# Mutating a nanobody against a bacterial flavodoxin domain-containing protein

Target sequence: MKGAIFFSGKYGSTEQYANWIGEATGLPVFSINNPNADPSEFDYLILGSSIIYFKLSIRKWAEVNLSKLNGRSKILFSVSGAGPSDKLERWVAKSFPTVLLSQMDHVALAGRLDHSKVNWLIKLSLWIGSLFNPDPLASKEERYGFDHVDKDSIKPIIERIGQLMHDVVPVKN

Starting nanobody: QVQLQESGGGLVQAGGSLRLSCAVSGITVSIIAMYWYRQAPGKQRELVAIIKINGSTIYADSAKGRFTISRDNTKNTVYLQMDNLKPEDTAVYYCNAVYKDGDYWGQGTQVTVSS

The site on this flavodoxin domain-containing protein included D43, the G71–S73 loop, the helix-to-strand stretch S102–D105, and the C-terminal region from R160 onward. The nanobody initially placed CDR1 near target D167, CDR2 along S102–D105, and CDR3 beside D43 and G71. Numbering is sequential along each chain and follows no antibody scheme.

All structures were computed, and binding effects were predicted from them rather than measured. Each step mutated the best design so far, called the template.

## 1. Y99L

Next to the template, the Y99L variant was predicted to bind about equally well. In CDR3, Y99 had grazed target D43 and G71. With leucine, the nanobody took a different pose, in which L99 brushed target A93, K94 and T98. Neither side chain made much contact, and tyrosine stayed.

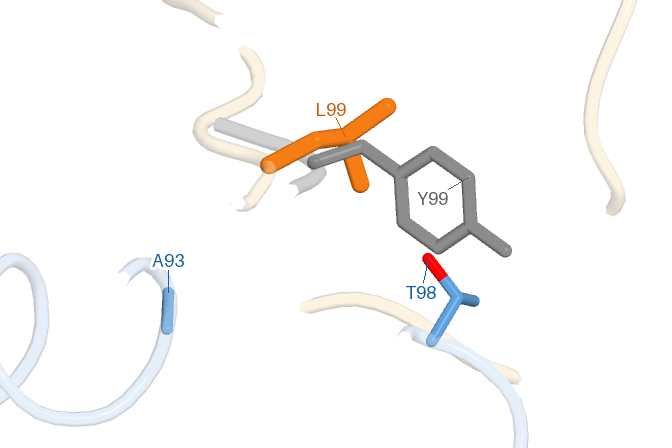
Y99L near target A93 and T98, with the old binder laid onto the new pose (old side chain gray, new orange, target residues blue). Each close-up shows one of several predicted models, with close polar atoms joined by dashes; a bond that most other predictions lack is treated as absent in the text.

## 2. T28I/Y35K

The prediction was that T28I/Y35K weakened binding. In CDR1, T28 had rested against target D167, while Y35 had packed and hydrogen-bonded with target S102. The variant could not be placed reliably. Flexible lysine may have been a poor substitute for the ring, although either mutation could have been responsible.

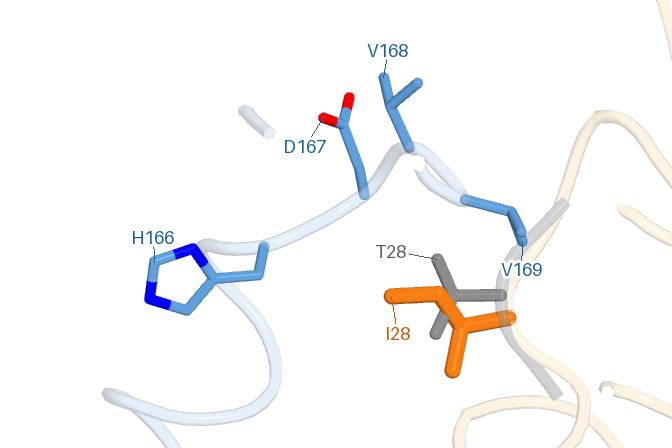
T28I beside target H166–V169.

## 3. G26Q/N54S

With G26Q/N54S, the target gained what was predicted to be a tighter partner. In CDR2, S54 kept asparagine's packing and backbone hydrogen bond with target D105 and added a side-chain bond, as suits a hydroxyl beside a carboxylate. Q26 in CDR1 only skimmed target V169–V171.

Binder I53 gained packing against target L164 but lost its backbone bond to R160, and binder T28 lost its packing on target D167. A potentially repulsive approach between framework R71 and target R160 also disappeared. Serine offered the clearer explanation but was not tested alone. Both mutations entered the template.

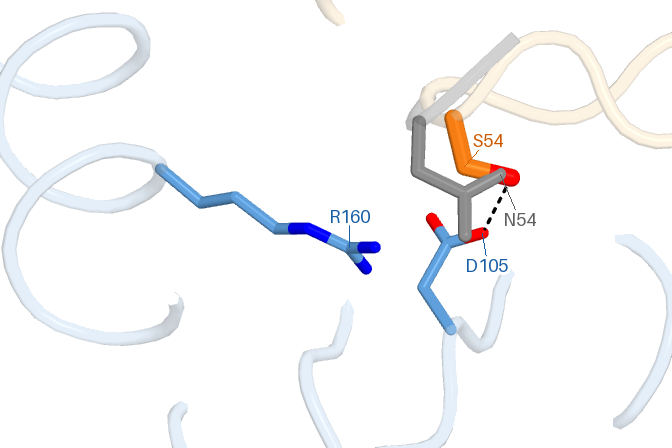
N54S beside target D105 and R160.

## 4. S54A/V98L

For S54A/V98L, the computed verdict was severe impairment. Alanine removed the hydroxyl that had bonded to target D105, while leucine enlarged a CDR3 residue lying against target G71. Lost bonding and crowding were both plausible, but no dependable complex emerged to distinguish them.

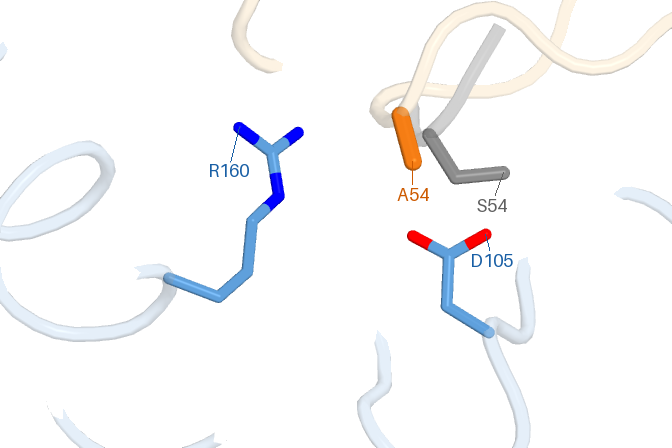
S54A beside target D105 and R160.

## 5. Y35H/Y99R

Applied to the template, Y35H/Y99R was roughly binding-neutral in the model. H35 lost tyrosine's hydrogen bond and packing with target S102, and R99 merely grazed target G71. Some packing elsewhere was lost too, but binder I53 gained backbone bonds to target D105 and R160, perhaps compensating. Neither mutation was kept.

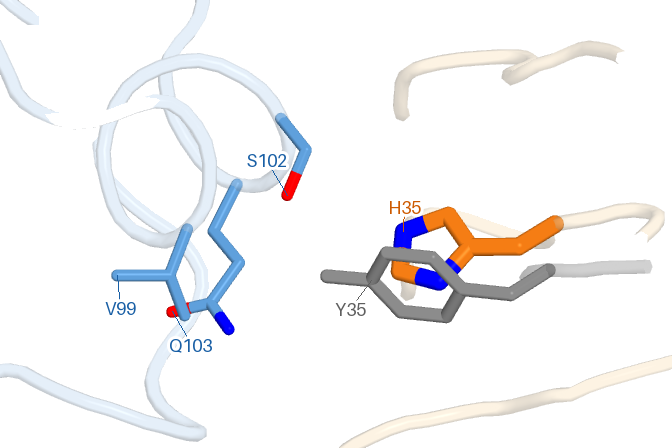
Y35H near target V99, S102 and Q103.

## 6. Y99I

Predicted binding after Y99I was worse than that of the template, and the variant's placement was uncertain. Y99 had only light contact with target D43 and G71, and variants carrying leucine or arginine had been tolerated, so the contacts did not explain this loss.

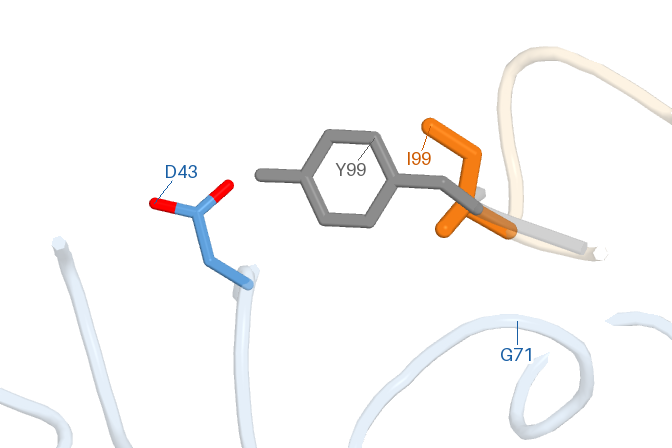
Y99I laid onto the earlier pose, near target D43 and G71.

## 7. I32R/D101W

Compared with the template, the I32R/D101W variant was predicted to bind better. In CDR1, I32 had hardly reached target S73, whereas R32 formed a salt bridge with target D167. In CDR3, D101 had lacked a steady partner, whereas W101 lay against target P170, V171 and K172. A broad indole ring suits proline, valine and the hydrocarbon part of lysine.

The pose shifted, and binder V2, I27 and T28 gained contacts with target N173, P170 and D167, respectively. Some contacts with target M1, L101 and L164 were lost. A fuller grip on the target's tail probably outweighed these losses, though neither mutation could be credited alone. Both were carried forward.

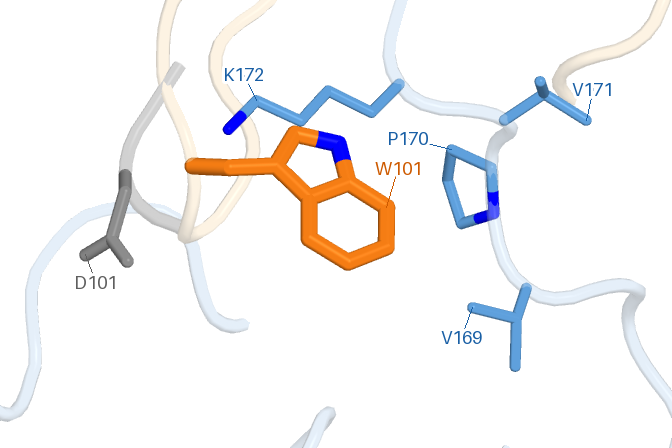
D101W beside target V169–K172.

## 8. I50Y/I53V

I50Y/I53V was expected to weaken binding greatly. These CDR2 isoleucines had packed against target S102 and S73, respectively, and the variant found no convincing pose. Tyrosine may have been too bulky, or valine too short.

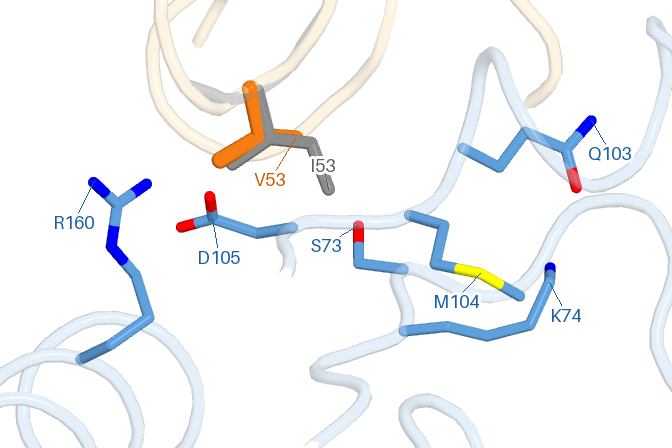
I53V laid onto the earlier pose, near target S73, D105 and R160.

## 9. V98L/W101G

Engineering in V98L/W101G gave the target a far looser predicted partner, with no reliable arrangement. Glycine removed the ring that had covered target P170–K172, while leucine added bulk beside target G71. V98L had also featured in step 4, so the missing ring could not take all the blame with certainty.

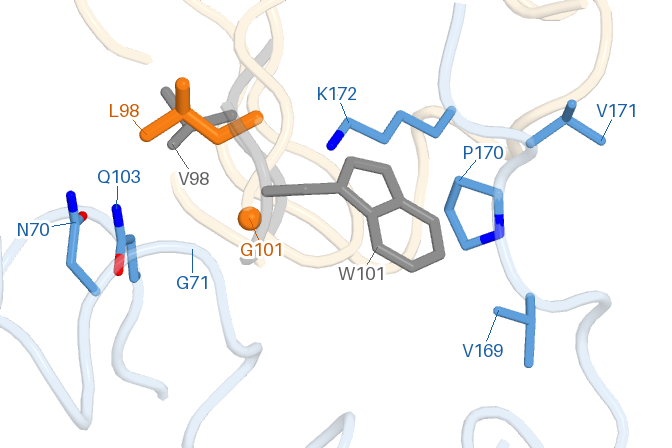
V98L/W101G laid onto the earlier pose, near target G71 and V169–K172.

## 10. S30N/S54L

When S30N/S54L was introduced, the modelled verdict was strong impairment. In this template, S30 in CDR1 and S54 in CDR2 only brushed target R160 and D105, respectively. The variant could not be positioned with confidence. Larger side chains may have lacked room, but such light contacts explained little.

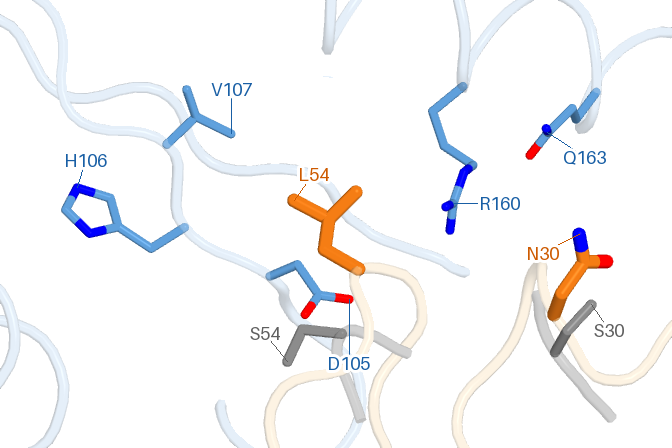
S30N/S54L near target D105, R160 and Q163.

## 11. T28A/I53Y

On this template, T28A/I53Y strongly disfavored predicted binding and left the pose unresolved. Alanine could not supply the hydrogen bond from T28 to target D167, and tyrosine put a large ring where I53 had met target S73. Either change could have disrupted the fit.

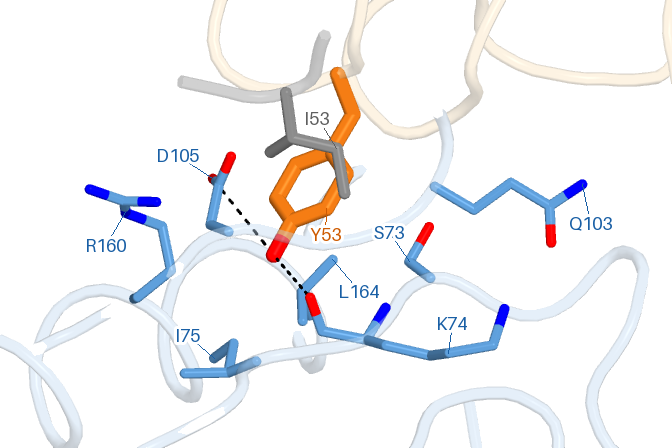
I53Y near target S73, D105, R160 and L164.

## 12. K52E/W101D

Computed binding after K52E/W101D was far worse than the template's, with no trustworthy complex. K52 in CDR2 had leaned on target S102, and W101 on the target's tail. Besides removing the ring, the pair added negative charge, probably unwelcome at a site bearing D43, D105 and D167.

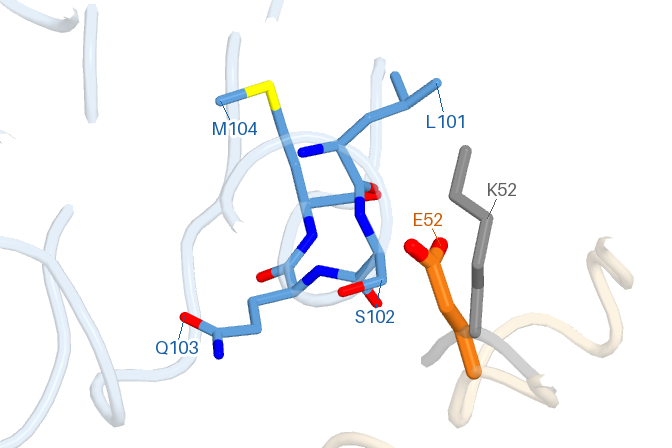
K52E laid onto the earlier pose, beside target L101–M104.

## 13. R32Y/K52A

Beside the template, the R32Y/K52A variant was predicted to bind far worse. Tyrosine could not reproduce the salt bridge to target D167, and alanine removed most of the side chain that had lain against target S102. Without a settled pose, their contributions remained unclear.

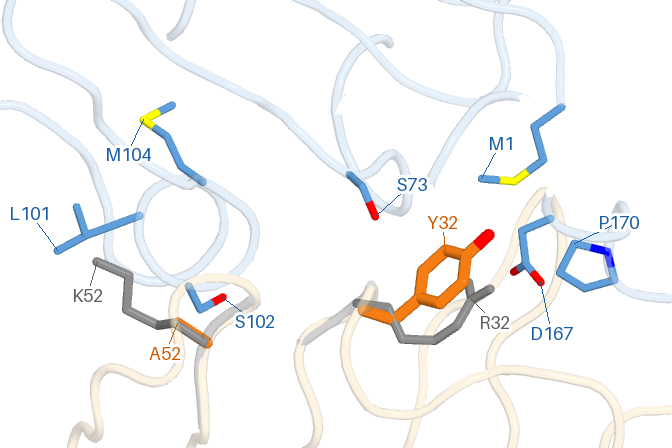
R32Y/K52A laid onto the earlier pose, near target S102, M104 and D167.

## 14. R32K/Y35I

The expectation for R32K/Y35I was much weaker binding, and no clear pose emerged. Lysine kept the positive charge that had paired with target D167, but isoleucine removed the ring and hydroxyl that had met target S102. Since a variant with H35 had been tolerated, arginine's reach or isoleucine's branched shape may have mattered more than the hydroxyl.

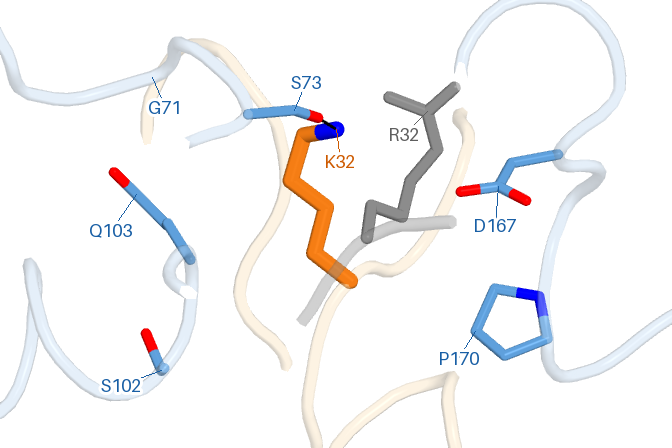
R32K near target S73, D167 and P170.

## 15. I27F/K52R

With I27F/K52R built in, the nanobody was modelled as a much looser partner of uncertain placement. I27 in CDR1 had packed against target P170, and K52 against target S102. Both replacements preserved chemical character while adding bulk, suggesting limited room at one or both positions.

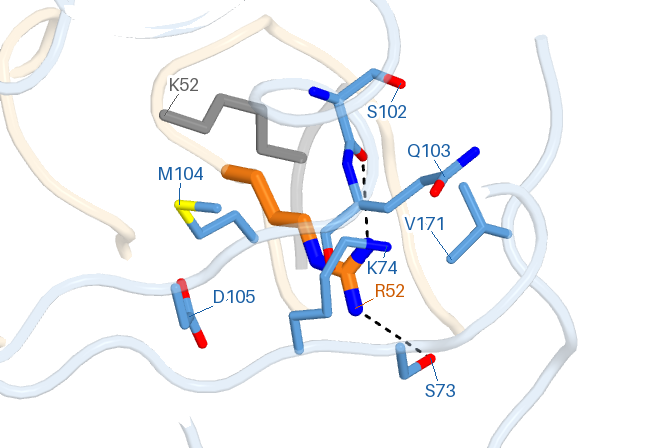
K52R beside target S102–D105.

## 16. R32H/V98Y

The predicted verdict on R32H/V98Y was a large impairment. Histidine, shorter and mostly neutral, was unlikely to maintain the salt bridge to target D167, and tyrosine may have crowded target G71. No reliable structure was available to confirm either idea.

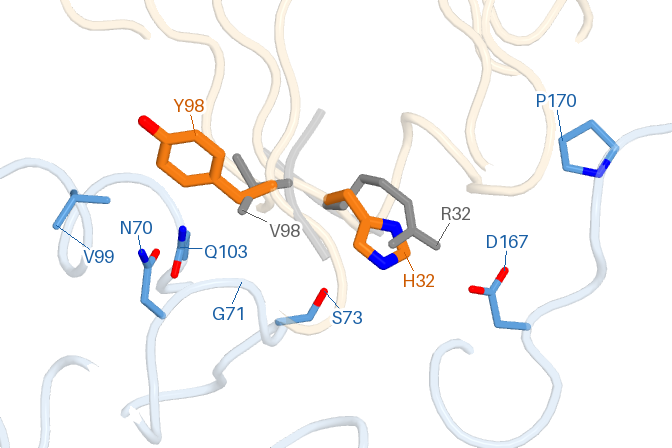
R32H/V98Y laid onto the earlier pose, near target G71 and D167.

## 17. I31N

Applied to the template, I31N favored predicted binding. In CDR1, N31 retained isoleucine's backbone bond to target S73 and its packing against L164 and D167. It also added hydrogen bonds to target D167 and the backbone of Q163. Binder A33, I53 and Y104 lost packing against target Q103, S73 and P170, respectively. An amide of similar size apparently repaid that cost by satisfying polar groups that a hydrocarbon could not. The mutation was kept.

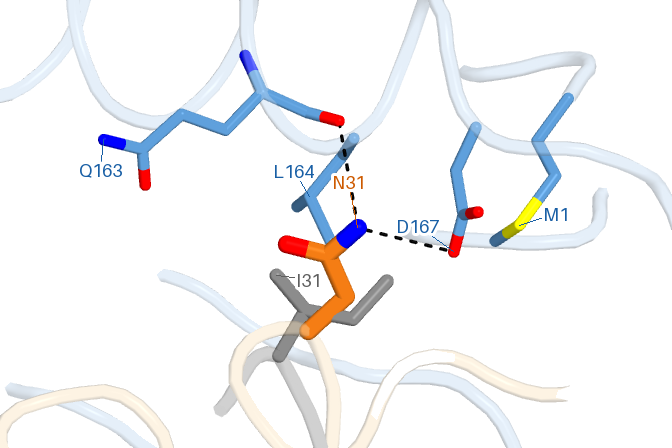
I31N among target M1, Q163, L164 and D167.

## The resulting design and the target's preferences

The best design carried G26Q/I31N/I32R/N54S/D101W. It was predicted to bind far better than the starting nanobody, with a confidently modelled interface.

Final sequence: QVQLQESGGGLVQAGGSLRLSCAVSQITVSNRAMYWYRQAPGKQRELVAIIKISGSTIYADSAKGRFTISRDNTKNTVYLQMDNLKPEDTAVYYCNAVYKWGDYWGQGTQVTVSS

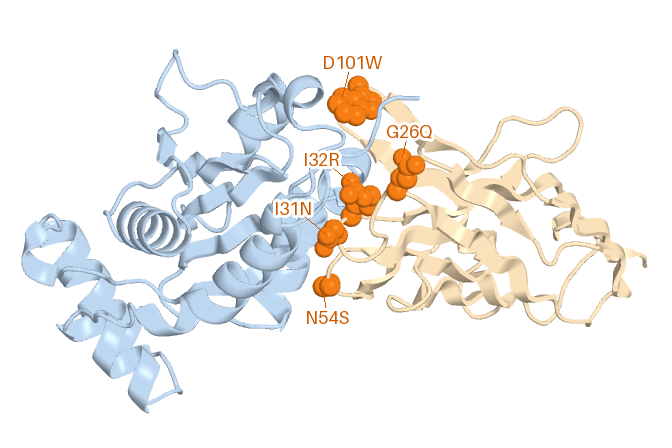
The final complex, with the target pale blue, the binder pale orange and the mutated side chains as orange spheres.

The predictions favored a polar CDR1 cluster around target D167: a hydroxyl at binder position 28, an amide at 31 and arginine at 32. Only the amide's benefit was isolated. In CDR3, they favored a broad aromatic at 101 against the target's tail, alongside compact V98 at target G71 and Y99 and K100 bonding to target D43. Binder Y35, I50 and K52 covered target S102, while I53 and the small, polar S54 held target D105.

The predictions disfavored variants that replaced R32 or W101, altered K52, I53 or S54, or enlarged V98. Because those mutations came in pairs, each warning remained tentative. Overall, the favored designs supplied hydrogen-bond donors and positive charge to the target's aspartates and covered its tail, while avoiding extra bulk beside target G71 and S102.